# Shaping an antibody against a PaaI family thioesterase

The target is a PaaI family thioesterase from Corynebacterium, or possibly one domain of it.

Target sequence: MSVAELLNTAISRPLTDAELSELNEINTGLDATLGVNYTVVSRKQVRAQISVAEGHLQPFGLVNGGVFCSLAESTGSLLAMILADGQPVAGVNNTTDMISSVKAGVVTVIAAPLHNGATTQLISVECFQRDRLVARTTLRTIRLEG

The site is a surface of strands and neighboring loops, where nonpolar target residues such as I110 and F128 lie among charged ones such as R47, E126, R130 and D131.

The binder is an antibody Fv, numbered sequentially along each chain.

Starting design: VH: QVQLVQSGAEVKKPGSSVKVSCKASGGSFSKQIYSWVRQAPGQGLEWMGWISPLFEVTNYAQKFQGRVIITADESSNTAYMELNSLKSEDTAVYYCAKLARYEDPYTVVPLPLYIDIWGQGTMVTVSS VL: DIVLTQTPLSLPVSLGDQASISCRSSQSLLDDDDDGSVHWYLQKPGQSPKLLIYKASNRASGVPDRFSGSGSGTDFTLKISRVEAEDLGVYFCSQKDDNERITFGAGTKLELK

Computed backbone of the complex, before any changes:
């Protein structure tokens, strides 16, 4: 399946484990560079994880704050495209609060809709390590077709 | 607070299925996370899975993947656990439970933390 | 997956004794102030389990001061300063993994000598 076909499926129902595996196998670009692994893809939630690696770290051994911005952009934009019923969307604002530092382990990213308008979407993205909120993003997207 | 009341005891034959209900009261049903835990006679606790009704997300223990179905009915404030292809070793008390969730002013999505409220349990006996 | 190892599995006591129960986690990557990863439950005979301690050291509502929890990382301890008859039963520790899956220890039966 292509990304477009998986996205179309996600509009009407959550992706299955097999479809998630397929999505993660065809992962490219920044998501592949960061090692993003999607675990839930649906109209109500997009969830993903990364395992912290050396490439995520700033020079003093903490996860670079920009990683959280990037995770939120990827997961939130995927959710926004689903909410837009497969119409293209563009990110127009990403406001990320870095709340707690991370140095190792797994980061869980959870995107959920705040508002699905005719023109714009507002997405809340929260990053956790176990039980601790480490970053929070408000992502605004706009439908591109005019 | 939240209270959980489960359906009554059941006796089942091997190869059949059971569906245990858990009616919740005293809170916002869809915003909570409901979990199922079983305990065979004289044994420890075994987590089976949980559901977030609001986001329609389920999570199952590896051992039960493919045999257990956890659902929720918002109209009746009831969570369900269905276990298929029953065997004698599935004889156990089945508990529903509510998970405490992460809380702060930023959190939109309920993140499960620990079990804070348990139902009374439902005995399921599997015998010929 | 996380494995929680409880010791001892059986703890015979006399009323008024101190009791100490250990729970060791096979994994912990958290090296911060969040010590809330292990939770304790008491199951009295014939009853459902009930929350006793959450986030390693916080007593649930109505739990007497004689119960205390401590620990961080991989090693957690539940202590009872003076065992009473109502404390008898099976104690379970619990932890959530990175995939939001819950694991229980095998249990520690606190029983009279």
């Amino acid at each position: 399946m292509s990304v477009a076909e998986l996205l179309n499926t996600a509009i009407s129902r959550p992706l299955t484990d097999a479809e998630l595996s397929e999505l993660n196998e065809i992962n490219t670009g920044l998501d592949a560079t960061l090692g993003v692994n999607y675990t839930v893809v649906s109209r109500k939630q997009v969830r993903a994880q990364i395992s912290v690696a050396e490439g995520h770290l700033q020079p003093f051994g903490l996860v670079n704050g920009g990683v959280f911005c990037s995770l939120a952009e990827s997961t939130g934009s995927l959710l926004a495209m689903i909410l837009a019923d497969g119409q293209p969307v563009a990110g127009v604002n990403n406001t990320t609060d870095m709340i707690s530092s991370v140095k190792a382990g797994v980061v869980t990213v959870i995107a959920a809709p705040l508002h699905n308008g005719a023109t714009t979407q507002l997405i809340s993205v929260e990053c956790f390590q176990r039980d601790r909120l480490v970053a929070r993003t408000t992502l605004r997207t706009i439908r591109l077709e005019g | 607070q939240v209270q959980l009341v489960q359906s009554g005891a059941e006796v089942k034959k091997p190869g059949s299925s059971v569906k245990v209900s858990c009616k919740a009261s005293g809170g916002s049903f869809s915003k909570q996370i409901y979990s199922w835990v079983r305990q065979a006679p004289g044994q420890g606790l075994e987590w089976m899975g949980w559901i977030s009704p609001l986001f329609e997300v389920t999570n199952y223990a590896q051992k039960f993947q493919g045999r257990v179905i956890i659902t929720a009915d918002e109209s009746s404030n009831t969570a369900y656990m269905e276990l298929n292809s029953l065997k004698s070793e599935d004889t156990a008390v089945y508990y529903c439970a509510k998970l405490a969730r992460y809380e702060d002013p930023y959190t939109v999505v309920p993140l499960p933390l620990y079990i804070d409220i348990w139902g009374q349990g439902t005995m399921v006996t599997v015998s010929s | 997956d996380i494995v929680l190892t409880q010791t001892p599995l059986s703890l015979p006591v006399s009323l008024g004794d101190q009791a100490s129960i250990s729970c060791r986690s096979s994994q912990s990557l958290l090296d911060d102030d969040d010590d809330g990863s292990v939770h304790w439950y008491l199951q009295k005979p014939g009853q459902s389990p009930k929350l006793l301690i959450y986030k390693a050291s916080n007593r649930a509502s109505g739990v007497p001061d004689r119960f205390s929890g401590s620990g961080s990382g991989t090693d957690f301890t539940l202590k009872i300063s003076r065992v009473e008859a109502e404390d008898l039963g099976v104690y379970f520790c619990s932890q959530k993994d990175d995939n939001e899956r819950i694991t229980f220890g095998a249990g520690t039966k606190l029983e009279l000598k």

Every structure and binding effect here is computed, not measured. Each variant is compared with the working design, the best so far.

## Variant 1

The edits are V to T at heavy position 108 and D to Y at light position 31. The valine, in CDR-H3, touches target L114 and bonds through its backbone to E126; the aspartate, in CDR-L1, has no steady partner. Do these edits weaken the interaction?

Result: No, the predicted interaction tightens, and this becomes the working design. The tyrosine lies against target G105, Q129 and R130. The threonine keeps the backbone bond but leaves target L114, while heavy T107 gains a hydrogen bond to target E126. Either the ring's packing or the added bond could explain the gain.

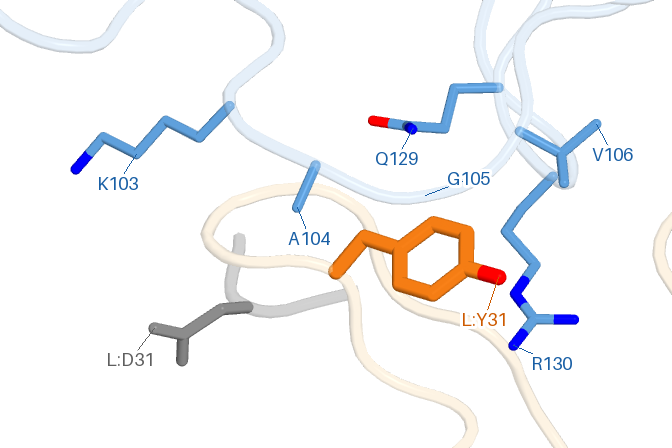
D to Y at light position 31 near target G105, Q129 and R130, with the old side chain gray, the new orange and target residues blue. Only one of the repeated predictions is pictured each time, with dashes for its possible hydrogen bonds; the discussion ignores those that don't recur across predictions.

## Variant 2

Y to M at light position 31 replaces that ring, and D to N at light position 34 alters a contact with target R132. What's the effect on binding?

Result: Neutral, as predicted, so the working design stays. Methionine covers the same patch plus target V106, suggesting that a ring is optional. The asparagine loses target R132, while light D32 gains hydrogen bonds to the target backbone at K103 and A104.

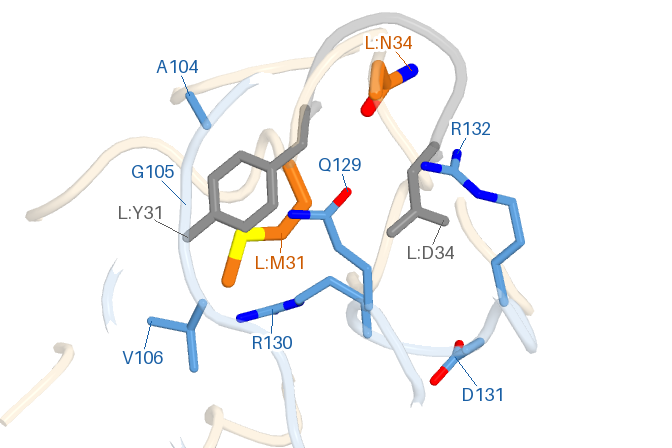
Y to M at light position 31 and D to N at light position 34, near target Q129, R130 and R132.

## Variant 3

In CDR-L3, take D to W at light position 98 and E to W at light position 100. These acids form salt bridges with target R130 and R47, respectively, and the aspartate also contacts Q49 and V106. Tighter or looser binding?

Result: Far looser in the prediction, and both edits are dropped. The binder cannot be placed reliably, plausibly because bulky neutral rings replace acids that complement the target's arginines.

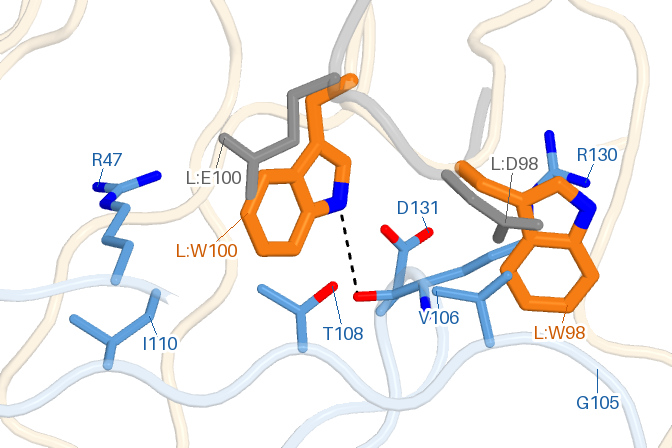
D to W at light position 98 and E to W at light position 100, near target R47, V106 and R130.

## Variant 4

Y to N at heavy position 102 removes a ring resting on target F128 and L133. Y to F at light position 31 trims the one against target G105, Q129 and R130. Does this weaken the interaction?

Result: No, the computed interaction is essentially unaffected, and the working design stands. Phenylalanine keeps the tyrosine's contacts, so the hydroxyl seems dispensable. The asparagine only grazes target F128, a loss perhaps offset by a new hydrogen bond from heavy T108 to target E126.

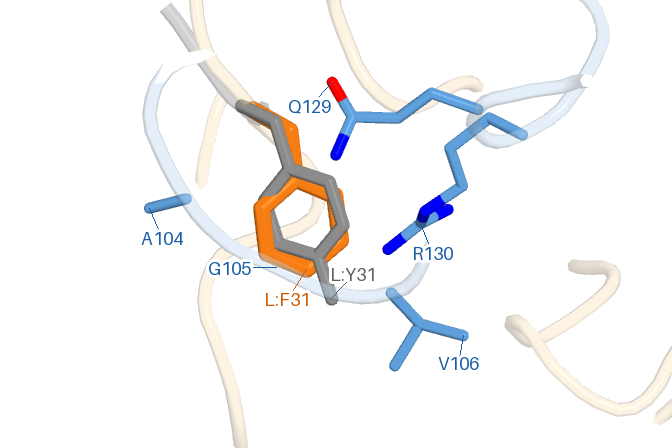
Y to F at light position 31, near target G105, Q129 and R130.

## Variant 5

Consider T to H at heavy position 108, whose backbone bonds to target E126, with D to Q at light position 33, which has no lasting contact. What's the effect?

Result: Negative, and strongly so in the model; neither edit is kept. No dependable binding arrangement emerges. Histidine may crowd the target strand, though the lost light-chain charge could also matter.

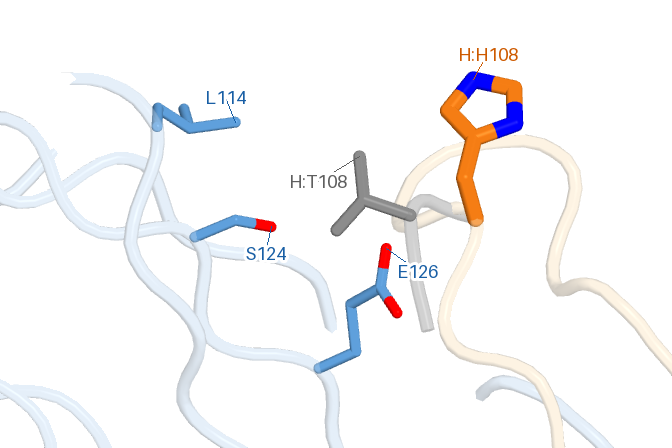
T to H at heavy position 108, overlaid on the earlier pose near target L114, S124 and E126.

## Variant 6

T to S at heavy position 107 shrinks a residue hydrogen-bonded to target E126. D to S at light position 35 replaces one with no steady partner. Tighter or looser?

Result: Tighter, by prediction, and both edits join the working design. Heavy S107 keeps its bond. Light S35 touches target R130 and pairs backbone to backbone with D131, perhaps because removing an acid eases the approach to that acidic residue. Heavy F55 also reaches target A112, and heavy V109 reaches target F128.

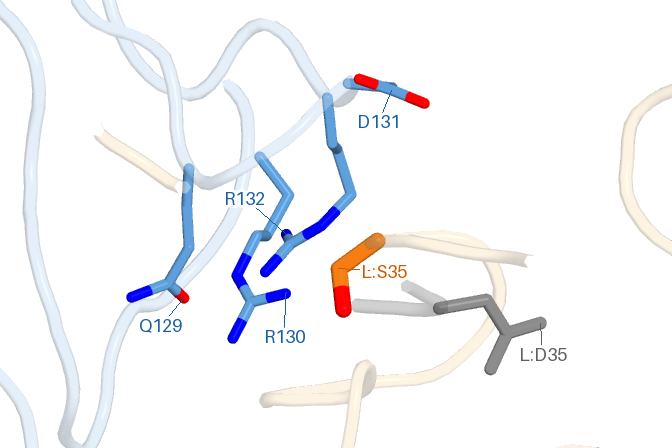
D to S at light position 35, near target R130 and D131.

## Variant 7

Take R to P at heavy position 101, which makes no consistent target contact, and Y to F at heavy position 106, whose backbone bonds to target R136. Is the interaction weakened?

Result: No, modelled binding is about the same, and the working design remains. Proline stays unengaged, and phenylalanine keeps the backbone bond. Changes elsewhere may cancel: heavy Y102 and L111 gain contacts with target D131, while light S35 loses its bond there and some packing on target F128 and L133 disappears.

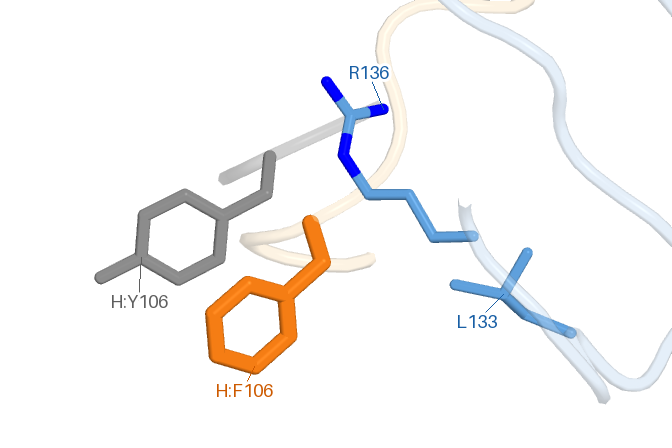
Y to F at heavy position 106, near target L133 and R136.

## Variant 8

L to V at light position 29 alters a residue whose backbone bonds to target R130. E to A at light position 100 replaces the acid paired with target R47. What's the effect on binding?

Result: Negative, as computed, so the edits are set aside. Neither new residue holds the target, and light S35 loses its bond to target D131. These losses probably outweigh gains elsewhere, including a hydrogen bond from heavy T108 to target E126.

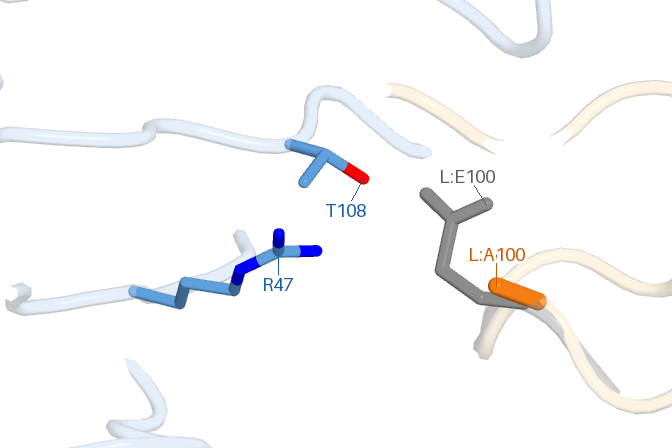
E to A at light position 100, near target R47 and T108.

## Variant 9

F to L at heavy position 55, in CDR-H2, replaces a ring against target K44, Q45 and A112. G to L at light position 36 enlarges a residue skimming target R130 and D131. Tighter or looser?

Result: Looser in the model, and the working design is unchanged. Heavy L55 misses target A112, and light L36 only brushes target D131. Light L29 and S35 lose their backbone bonds to the target, suggesting that glycine helps their loop take shape.

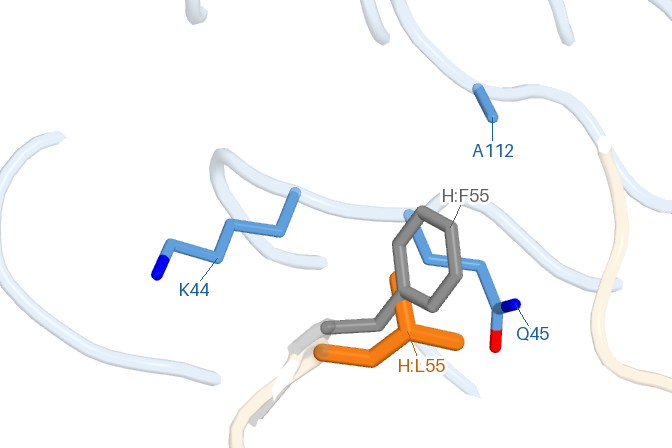
F to L at heavy position 55, near target K44, Q45 and A112.

## Variant 10

The edits are L to I at heavy position 113, which rests against target D131, and L to V at light position 30, which has no steady contact. Do they weaken the interaction?

Result: No, it is predicted to tighten, and both carry forward. Isoleucine keeps target D131, and valine grazes R130. Heavy Y102 now meets target D131, heavy T108 adds a hydrogen bond to target E126, and light Y31 reaches target A104. The altered branching may help by settling neighboring residues.

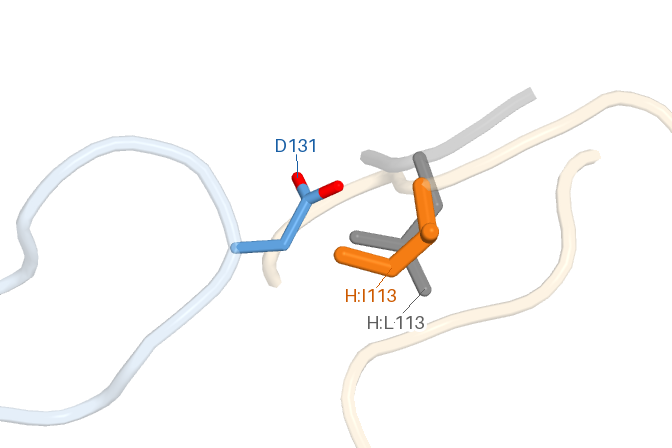
L to I at heavy position 113, beside target D131.

## Variant 11

T to D at heavy position 108 replaces a hydrogen-bond partner of target S124 and E126. K to D at light position 96 reverses the charge paired with target D131. The effect?

Result: Negative, by a large predicted margin, and both are discarded. The model finds no trustworthy placement. Repulsion is a likely cause, since each new acid would face a target acid.

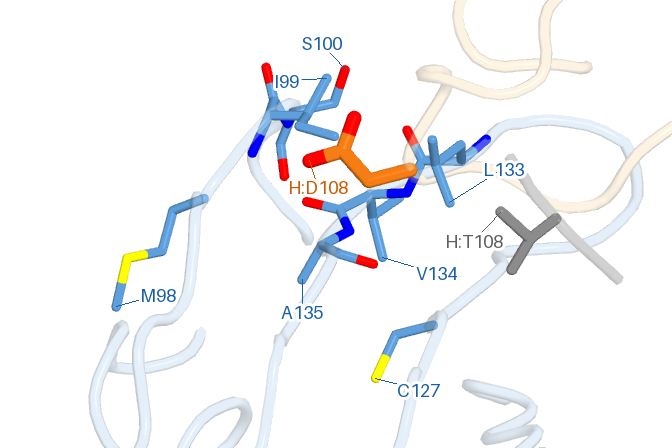
T to D at heavy position 108, overlaid on the earlier pose with target M98, C127 and L133.

## Variant 12

S to Y at heavy position 107 enlarges a hydrogen-bond partner of target E126. D to Q at light position 98 neutralizes the acid paired with target R130. Tighter or looser?

Result: Much looser, as modelled, so the working design stays. Tyrosine trades its position's bond for packing against target L114 and S124. Glutamine retains contacts with target Q49, V106 and R130 but forms no salt bridge. Packing apparently cannot replace these polar interactions.

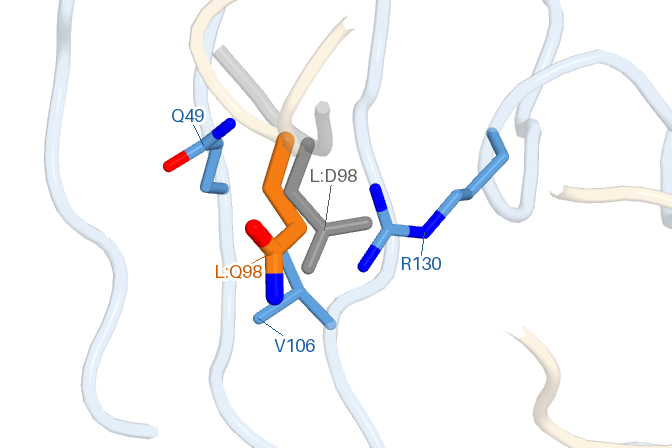
D to Q at light position 98, near target Q49, V106 and R130.

## Variant 13

Consider V to R at heavy position 109, nestled against target I110 and E126, and D to Q at light position 32, touching target K103. Does this pair weaken the interaction?

Result: Yes, predicted binding weakens greatly, and neither is kept. Glutamine gains hydrogen bonds to the target backbone at S101 and K103, but arginine retains only I110, and heavy T108 loses its side-chain bond to target E126. A long, charged residue may fit poorly on this partly nonpolar patch.

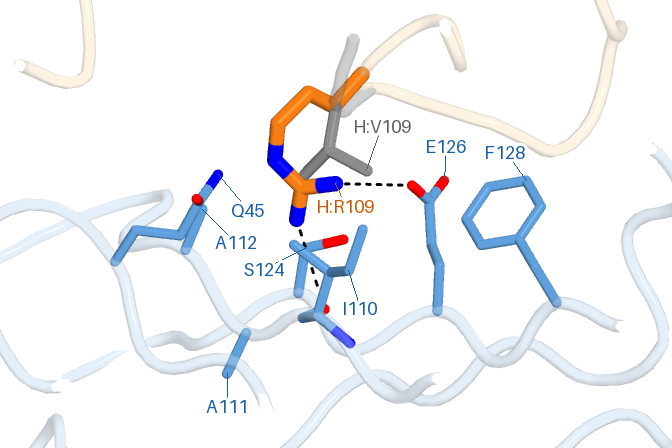
V to R at heavy position 109, near target I110, E126 and F128.

## Variant 14

Here T to H at heavy position 108 joins D to W at light position 33 and K to Y at light position 96. The threonine bonds to target S124 and E126; the aspartate and lysine form salt bridges with target R132 and D131, respectively. The effect?

Result: Negative, severely so in the prediction, and all are dropped. No reliable complex emerges to explain why, but added bulk and lost charge pairing are both plausible.

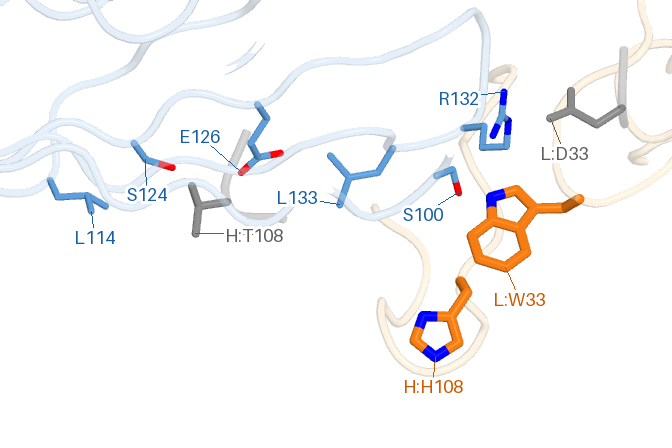
T to H at heavy position 108 and D to W at light position 33, overlaid on the earlier pose with target S124, E126 and R132.

## Variant 15

The heavy chain takes L to K at position 54, Y to F at position 106 and P to L at position 110. The original leucine brushes target K44, the tyrosine touches and backbone-bonds to target R136, and the proline has no steady partner. Tighter or looser?

Result: Tighter, as computed, making this the working design. The new residues only skim the target: lysine at K44, phenylalanine at E126 and R136, leucine at R47. Heavy D104 gains a salt bridge with target R136, but other contacts vanish, including the side-chain bond from heavy T108 to target E126. The contacts do not clearly explain the gain.

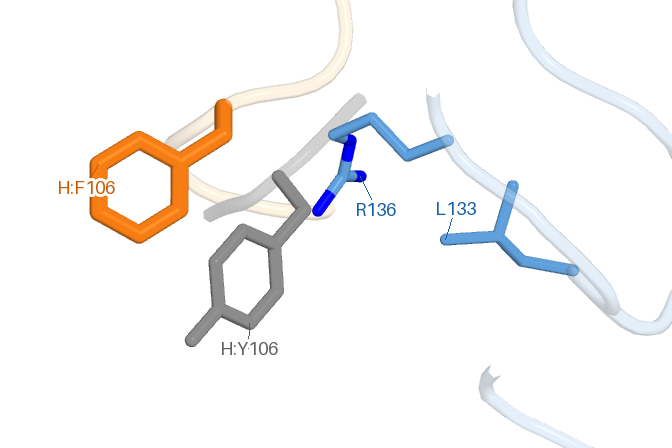
Y to F at heavy position 106, beside target L133 and R136.

## What this target wants

Variant 15 is the best overall, carrying its own edits and those of variants 1, 6 and 10. It is predicted to bind far better than the start, with a confidently modelled interface.

Final design: VH: QVQLVQSGAEVKKPGSSVKVSCKASGGSFSKQIYSWVRQAPGQGLEWMGWISPKFEVTNYAQKFQGRVIITADESSNTAYMELNSLKSEDTAVYYCAKLARYEDPFSTVLLPIYIDIWGQGTMVTVSS VL: DIVLTQTPLSLPVSLGDQASISCRSSQSLVYDDDSGSVHWYLQKPGQSPKLLIYKASNRASGVPDRFSGSGSGTDFTLKISRVEAEDLGVYFCSQKDDNERITFGAGTKLELK

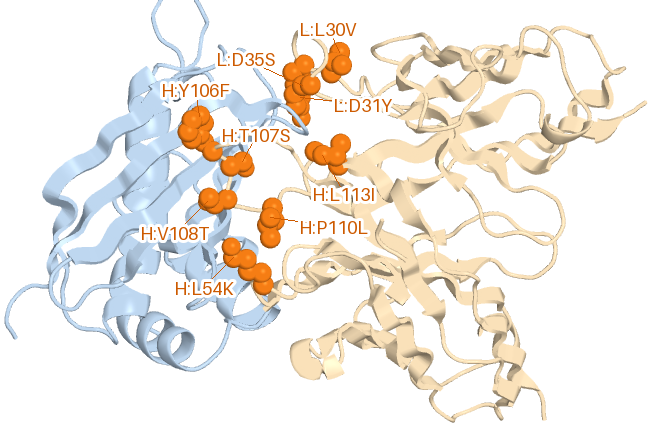
The final complex, with the target pale blue, the binder pale orange and side chains that differ from the start as orange spheres.

Because edits come in groups, preferences at single positions are inferences. In CDR-H3, the predictions favor small hydroxyl-bearing residues at heavy 107 and 108, facing target E126 and S124, and a compact nonpolar residue at heavy 109 against target I110 and F128. An aromatic ring at heavy 55 extends the interface to target A112.

In CDR-L1, they favor a sizable uncharged residue at light 31, with serine and glycine at light 35 and 36, where the backbone approaches target R130 and D131. They also favor complementary charges: light K96 with target D131, light D98 with target R130, light E100 with target R47, and heavy D104 with target R136.

They argue against bulky replacements at heavy 107 to 109, acids facing target E126 or D131, and giving up the CDR-L3 salt bridges.